# Mutations in an antibody Fv designed against a bacterial 8-oxo-dGTP diphosphatase

The starting design was an antibody Fv modelled across a strand and helix surface of a bacterial 8-oxo-dGTP diphosphatase. All structures and binding effects described here were computed, and none was tested experimentally.

Target: MKQVTAALIVKNNKILIAKRRASDKLANKWEFPGGKIEEGETSEQCLIREIKEEFQIEIVVEGYFGSSKYSYEHGAIELLGYWAKYNGEDILKPTVHDDYRWVSISELVNYDFSPADIPFVEKLKSMKL

Starting design: VH: EVQLLESGGRLVQPGGSLTLSCAASGFTLSDHIMSWLRQAPGKGLEWVSGIGTILDLAYYAASVKGRFTISRDNSKNTLYLQMNSLTADDTAVYYCAKVPDSPGSQHQLDYWGQGTLVTVSS VL: DIQMTQSPSTLSASVGDRVNITCRASQSIDNYLAWYQQKPGKAPKFLMYKASTLDTGVPSRFSGSGSGTEFTLTISSLQPDDFATYYCQHYLIHPLTFGQGTKVEIK

Structure prediction before any mutation:
């Protein structure tokens, strides 16, 4: 089972979500950004690296959020979610996503998320930032 | 002006409990990641615990996990460290410290309190 | 956990000397490294972060360099006020760890 990280990046009580590229698997789905853990790194190191690559920003990983297991046709993944803080500007420069939004928890229901991310959206519904 | 003032350090017997306080002024405590650190007499600095800005998520050094609890009361702008099951190895000056809340900030500690001494001895 | 190792443990120098303190991380911390100065009986004072970015008000004789696993704090011309113990600290991930310290003694 592949382990993939996701960052729940918080700024001003809003969470960053990003839209997958139209040419990708799960095209046009929204996700919490992250990536595959590489050899020799922790989930936290992976998130810092992936978010810097994908949005050219630096985040602070604050703690474990939860996990989600999902079976795709090509294999199962375990999505490992972490809370992260971002202290910079709202305007980002995505390198791999087609779009992004800073959204409140109540707005998450308006977005079509990748299947592995849906349990995170459901868990967030009971929280208040 | 940022200020951090620790209090509550005293002589405690092994196995005892103690709560330290850190009163903050000049900034809003809940906007910042905060840490407790300690320094045993004649020794180096050791990070003990931290508390995040998201849901007050708490972190602990292995040496104190399960025995110490970090918390804060935002209405009093005060950080706390509850220490249980104390041993002689916990004897130290305890500092609270602030992480900056500015663009490009990480877990660096830009302001420190003066410290409060905890002595664990029978 | 990431271990931080400083060298030397103690150094003696005269006013005006160039002083170098080395810090080594057990694994890459990119540039997530801070330096602190501590004088006897006082709390640590924040000097710099990101290995080389000075905090406001820190004299320009202080500089930092390095990335990955090897870092250096340099004092270009040691002053009487610089007699202190210096600590490096990584802040990449929890737990945050410090080097054991380098005591700078002025001859």
């Amino acid at each position: 089972m592949k382990q993939v990280t996701a960052a729940l990046i918080v700024k001003n009580n809003k969470i960053l979500i990003a839209k997958r590229r139209a040419s990708d698997k799960l095209a046009n789905k929204w996700e919490f950004p992250g990536g595959k853990i590489e050899e020799g790194e922790t989930s936290e190191q992976c998130l810092i690296r992936e978010i810097k690559e994908e949005f050219q920003i630096e985040i602070v990983v604050e703690g474990y959020f939860g996990s989600s297991k999902y079976s795709y046709e090509h294999g199962a993944i375990e999505l490992l979610g972490y809370w992260a803080k971002y202290n910079g500007e709202d305007i980002l420069k995505p390198t791999v996503h087609d779009d992004y939004r800073w959204v409140s928890i109540s707005e998450l229901v308006n977005y079509d998320f990748s299947p592995a991310d849906i349990p995170f959206v459901e868990k967030l519904k009971s929280m208040k930032l | 002006e940022v200020q951090l003032l620790e209090s509550g350090g005293r002589l405690v017997q092994p196995g005892g409990s103690l709560t330290l306080s850190c009163a903050a002024s000049g900034f809003t405590l809940s906007d910042h990641i905060m840490s407790w650190l300690r320094q045993a007499p004649g020794k180096g600095l050791e990070w003990v615990s931290g508390i995040g800005t998201i849901l007050d998520l708490a972190y602990y050094a292995a040496s104190v996990k399960g025995r110490f609890t970090i918390s804060r009361d935002n209405s009093k702008n005060t950080l706390y460290l509850q220490m249980n099951s104390l041993t002689a190895d916990d004897t130290a000056v305890y500092y609270c410290a602030k992480v900056p809340d500015s663009p490009g900030s990480q877990h660096q500690l830009d302001y420190w309190g003066q410290g409060t001494l905890v002595t664990v001895s029978s | 956990d990431i271990q931080m190792t400083q060298s030397p443990s103690t150094l003696s120098a005269s006013v005006g000397d160039r002083v170098n303190i080395t810090c080594r991380a057990s694994q890459s911390i990119d540039n997530y490294l801070a330096w602190y100065q501590q004088k006897p009986g006082k709390a640590p004072k924040f000097l710099m972060y990101k290995a080389s970015t000075l905090d406001t008000g820190v004299p320009s004789r202080f500089s930092g360099s390095g990335s990955g696993t090897e870092f250096t704090l340099t004092i270009s011309s040691l002053q009487p006020d610089d007699f202190a113990t210096y600590y490096c600290q990584h802040y990449l991930i929890h737990p945050l760890t410090f080097g054991q310290g380098t005591k700078v003694e002025i001859k």

Residues are numbered sequentially along each chain, without an antibody numbering scheme. In CDR-H2, heavy-chain Thr53, Ile54 and Tyr59 hydrogen-bonded to target Glu62, while Ile54, Leu55 and Leu57 lay against target Trp83. CDR-H3 reached target Val60, Lys85 and Gly88, and the light chain met the helix bearing Glu44, Gln45 and Ile48. Each mutant was built from, and compared with, the current lead.

## Heavy-chain D101S and G104Q

In CDR-H3, Asp101 formed a salt bridge with target Lys85, and Gly104 had no stable contact. Replacing both was predicted to enhance affinity, and the mutant became the lead. Ser101 only grazed target Asn87 and Gln104 remained free, but light-chain Ser28 gained a backbone hydrogen bond to target Gln45. The salt bridge was apparently dispensable, although the contacts did not clearly explain the gain.

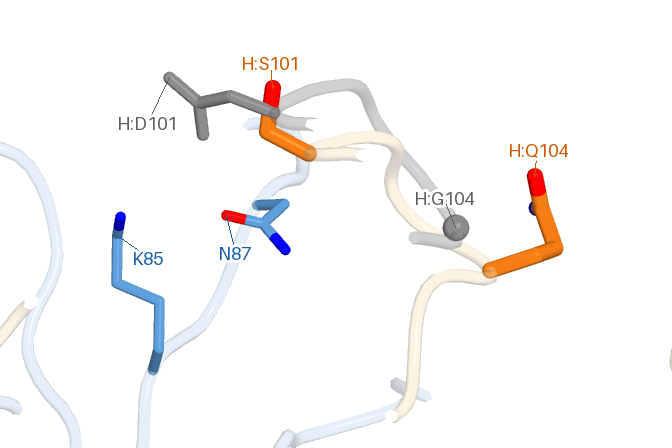
Heavy-chain D101S and G104Q near target Lys85 and Asn87, with old side chains gray, new ones orange and target residues blue. Throughout, dashed lines are the polar contacts of just the one model drawn; the text goes by what most predictions agree on, which may be fewer bonds.

## Heavy-chain T53I, S101T and H107Y

Thr53 hydrogen-bonded to target Glu62, Ser101 grazed Asn87, and His107 rested on Val60 while bonding to the Val61 backbone. The triple mutant was expected to bind far more weakly. No reliable pose emerged. Isoleucine lacks threonine's hydroxyl, a plausible cause that could not be separated from the other mutations.

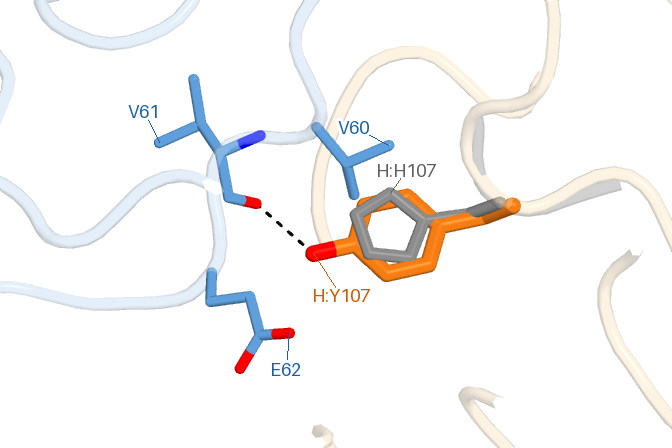
Heavy-chain H107Y with target Val60, Val61 and Glu62.

## Heavy-chain T53R and S101F with light-chain L92E

This mutant altered the same Thr53 and Ser101, along with CDR-L3 Leu92, which packed against target Gln45. With these mutations, predicted binding fell sharply. The complex could not be modelled with confidence. Arginine might in principle pair with target Glu62, but it may have been too long for this site, and the other mutations added bulk and charge.

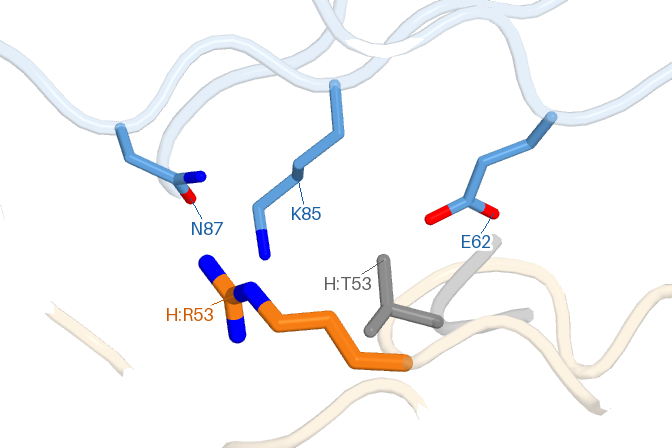
Heavy-chain T53R laid onto the earlier design's pose, with target Glu62, Lys85 and Asn87.

## Heavy-chain Q106K and H107Y

Gln106 and His107 hydrogen-bonded to the backbone of target Ile59 and Val61, respectively, and His107 also covered Val60. Changing the pair reduced computed affinity. Yet all these contacts survived, Lys106 added a salt bridge to target Glu58 and packing against Val60, and heavy-chain Thr53 gained a hydrogen bond to target Lys85. The contacts therefore did not account for the decline.

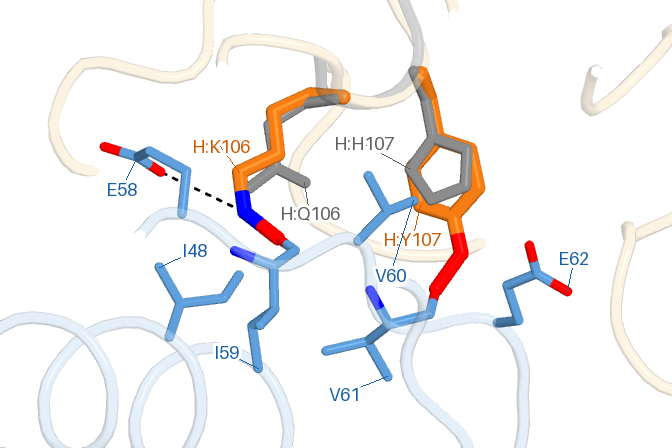
Heavy-chain Q106K and H107Y with target Ile48 and Glu58 through Glu62.

## Heavy-chain T53Y and S102N

Thr53 held target Glu62, and Ser102 made a backbone hydrogen bond to target Asn87. The mutant was predicted to bind much worse than the lead. It had no credible pose. Tyrosine retains a hydroxyl but places it beyond a large ring, so position 53 may have required a small side chain, though S102N could also have contributed.

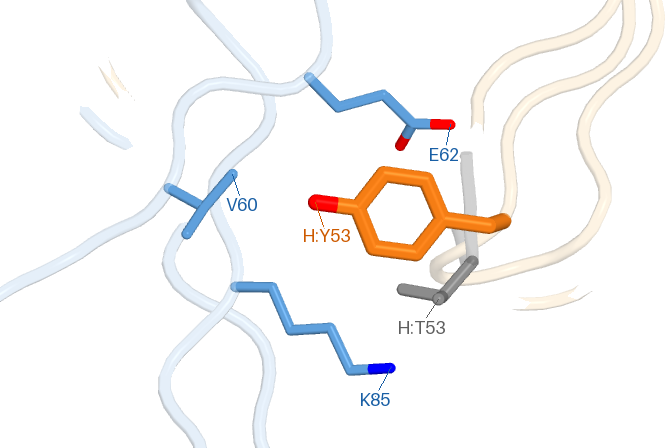
Heavy-chain T53Y with target Val60, Glu62 and Lys85.

## Heavy-chain I54E, S101G and S102T

Ile54 nestled among target Val10, Glu62, Trp83, Ala84 and Lys85, while the two serines lay by Asn87. When all three were replaced, expected binding dropped steeply. No dependable placement was found. Burying a carboxylate in a largely nonpolar site beside target Glu62 was probably costly, but the CDR-H3 mutations were not tested separately.

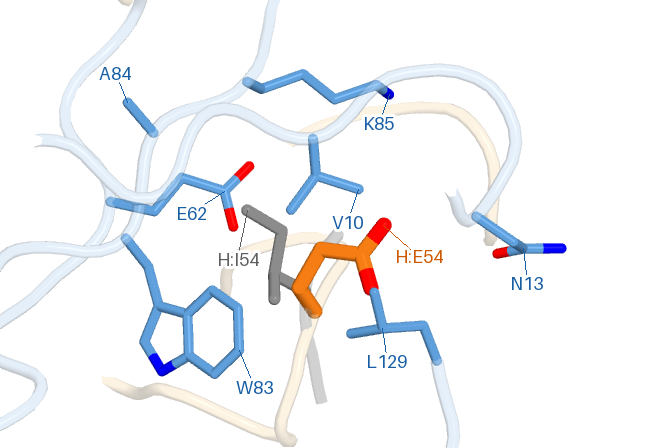
Heavy-chain I54E laid onto the earlier design's pose, with target residues including Val10, Glu62 and Trp83.

## Heavy-chain Q106K and H107Y with light-chain H94Q

The mutations at Gln106 and His107, which bonded to the target backbone around Val60, were now combined with one at CDR-L3 His94, which had no persistent contact. This combination was modelled as affinity-enhancing and became the lead.

Lys106 and Tyr107 kept the backbone bonds, and Lys106 also reached target Glu58 and Ile48. Heavy-chain Ile33 gained packing against target Val60, and light-chain Asp30 paired with target Lys52. Light-chain Ser28, Lys50 and Ile93 lost their hold on target Gln45, Glu58 and Glu44, respectively. Since the heavy-chain pair alone had fared worse, H94Q made the difference in this background. Gln94 only brushed target Glu62, suggesting an indirect effect on how the chains settled.

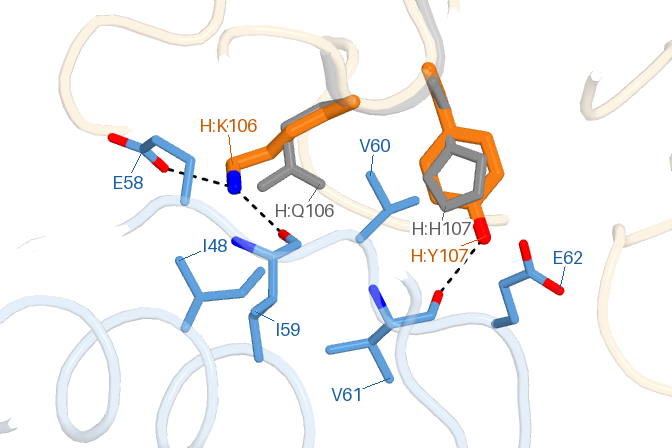
Heavy-chain Q106K and H107Y beside target Ile48 and the Glu58 to Glu62 segment.

## Heavy-chain H32Y with light-chain D55N

His32 in CDR-H1 lightly touched target Lys85, and Asp55 in CDR-L2 made no lasting contact. The mutant was predicted to bind about equally well, and the lead was retained. Tyr32 and Asn55 were just as uninvolved, consistent with peripheral positions that tolerated modest changes.

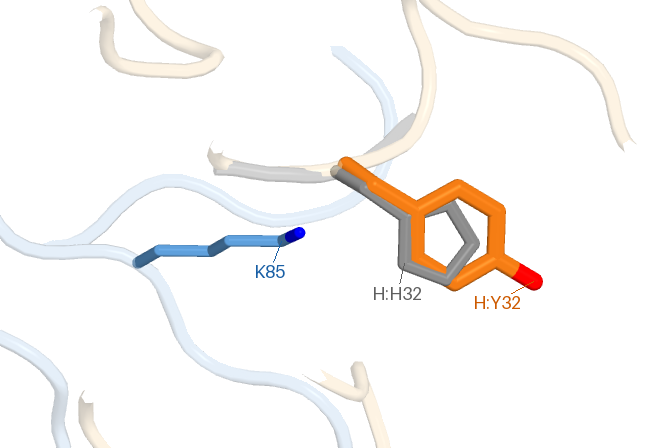
Heavy-chain H32Y near target Lys85.

## Heavy-chain I33S with light-chain I93N

Ile33 in CDR-H1 packed against target Val60 and Glu62, whereas Ile93 in CDR-L3 skimmed Thr42, Glu44 and Ile48. With both replaced, computed binding declined greatly. The pose could not be assigned reliably. Both mutations removed nonpolar surface, and the more closely engaged Ile33 was perhaps the greater loss.

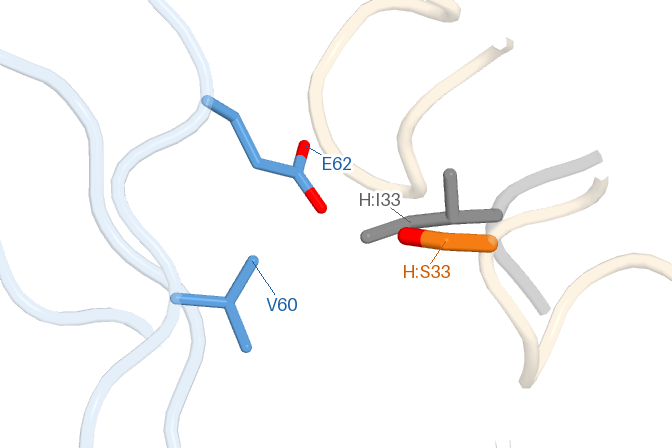
Heavy-chain I33S with target Val60 and Glu62.

## Heavy-chain H32W with light-chain Q27H

His32 and CDR-L1 Gln27 made only glancing contact with target Lys85 and Gln45, respectively. Mutating them strongly reduced predicted affinity. Neither new residue engaged the target, and the pose shifted. Heavy-chain Ile33, Pro103 and Lys106 lost contacts with target Val60, Gly88 and Glu58, and new packing, including heavy-chain Leu55 against target Leu129, apparently failed to compensate. Tyrosine had been tolerated at position 32, so the larger tryptophan or Q27H may have displaced the Fv.

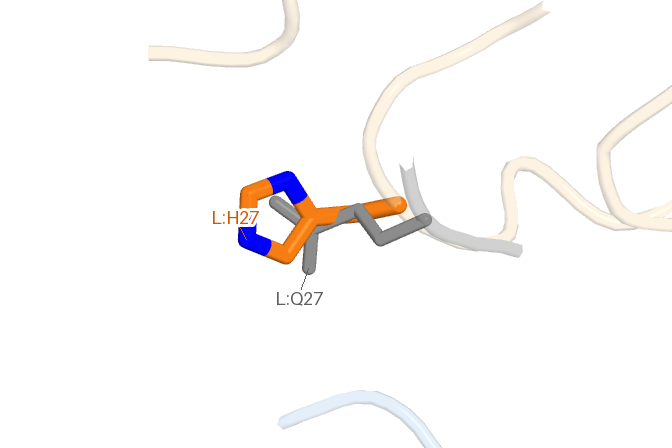
Light-chain Q27H with the old binder laid onto the new pose and no target residue close enough to be drawn.

## Heavy-chain Y59H and S105A

Tyr59 in CDR-H2 lay over target Glu62 and Gly63 and bonded to the Tyr64 backbone, while Ser105 grazed Val60 and Asn87. The mutant was expected to bind better and became the lead. His59 hydrogen-bonded to the backbone of target Glu62, and Ala105 kept the same faint contacts. The shorter ring may have suited the strand better, but neither mutation was isolated.

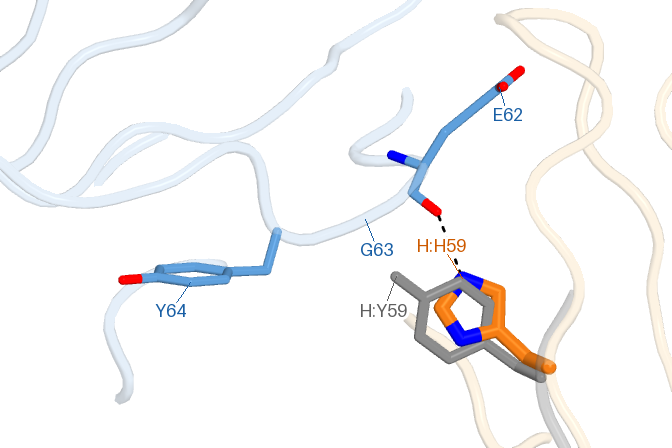
Heavy-chain Y59H with target Glu62, Gly63 and Tyr64.

## Heavy-chain T53I with light-chain S28N and L92K

Thr53 bonded to target Glu62 and packed against Lys85. Ser28 made a backbone hydrogen bond to target Gln45, and Leu92 rested on Gln45 and Ile48. Applying these mutations lowered predicted binding drastically. No trustworthy pose resulted, as with every earlier replacement of Thr53 or Leu92. Losing the hydroxyl or placing a charge against the helix could each have been responsible.

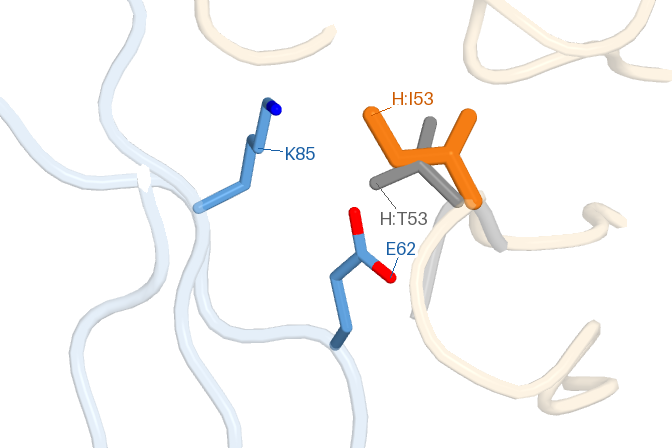
Heavy-chain T53I with target Glu62 and Lys85.

## Heavy-chain I33K and L55K

Ile33 covered target Val60 and Glu62, and Leu55 lay against Trp83. The double mutation was computed to reduce affinity severely. The lysines still packed against Val60 and Trp83, but Lys33 lost contact with Glu62 instead of forming a salt bridge. Nearby bonds rearranged, and heavy-chain Asp31 lost its backbone bond to target Lys85. Charged side chains probably suited these nonpolar surfaces poorly.

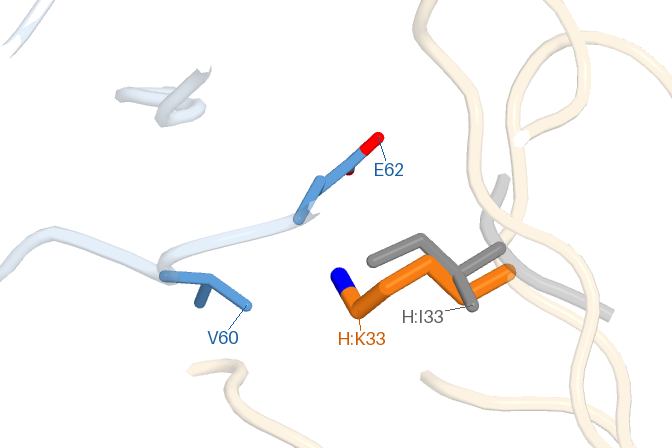
Heavy-chain I33K with target Val60 and Glu62.

## Heavy-chain H32Y, K106P and Y107F

His32 grazed target Lys85, Lys106 engaged Glu58 and the Ile59 backbone, and Tyr107 covered Val60 and bonded to the Val61 backbone. The mutant was predicted to bind worse. Tyr32 made no stable contact, Pro106 only brushed Val60, and Phe107 kept the packing without the hydrogen bond. Light-chain Lys50 took over the Glu58 salt bridge, while heavy-chain Ser102 and light-chain Tyr32 lost bonds to target Asn87 and Lys52. Because H32Y had appeared harmless earlier, removing the polar groups at positions 106 and 107 was the likelier cause.

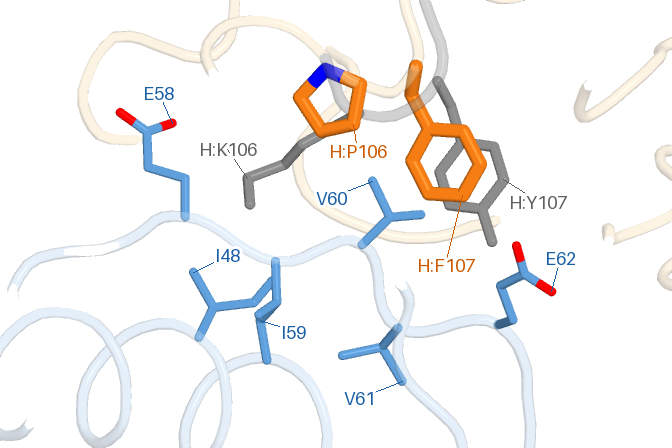
Heavy-chain K106P and Y107F with target Ile48 and Glu58 through Glu62.

## The final design and the target's preferences

The best design carried heavy-chain Y59H, D101S, G104Q, S105A, Q106K and H107Y, with light-chain H94Q. It was predicted to bind far better than the starting design, through a confidently modelled interface.

Final design: VH: EVQLLESGGRLVQPGGSLTLSCAASGFTLSDHIMSWLRQAPGKGLEWVSGIGTILDLAHYAASVKGRFTISRDNSKNTLYLQMNSLTADDTAVYYCAKVPSSPQAKYQLDYWGQGTLVTVSS VL: DIQMTQSPSTLSASVGDRVNITCRASQSIDNYLAWYQQKPGKAPKFLMYKASTLDTGVPSRFSGSGSGTEFTLTISSLQPDDFATYYCQHYLIQPLTFGQGTKVEIK

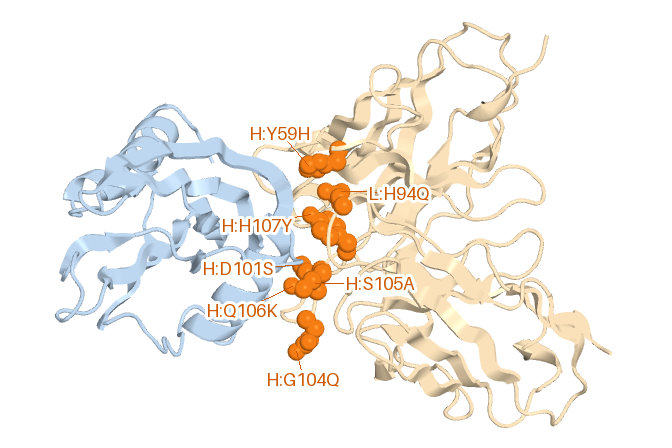
The final complex, with the target pale blue, the binder pale orange and side chains that differ from the start as orange spheres.

The predictions favored a binder that combined hydrogen bonds along the target's Ile59 to Glu62 segment with nonpolar packing beside it. Heavy-chain position 53 appeared to need a small hydroxyl-bearing residue for target Glu62, and histidine at 59 could reach that residue's backbone. Aliphatic side chains were favored at heavy-chain 33, 54 and 55, against target Val60, Val10 and Trp83, and at light-chain 92 against the helix. Heavy-chain Lys106 and Tyr107 supplied backbone hydrogen bonds and a salt bridge to target Glu58, but were favored only alongside light-chain Gln94.

The models argued against larger residues at heavy-chain 53, charged or small polar residues at the aliphatic positions, and removal of the hydrogen-bond donors at 106 and 107. These preferences were inferred from combined mutations, and an added salt bridge was not by itself a reliable sign of better predicted binding.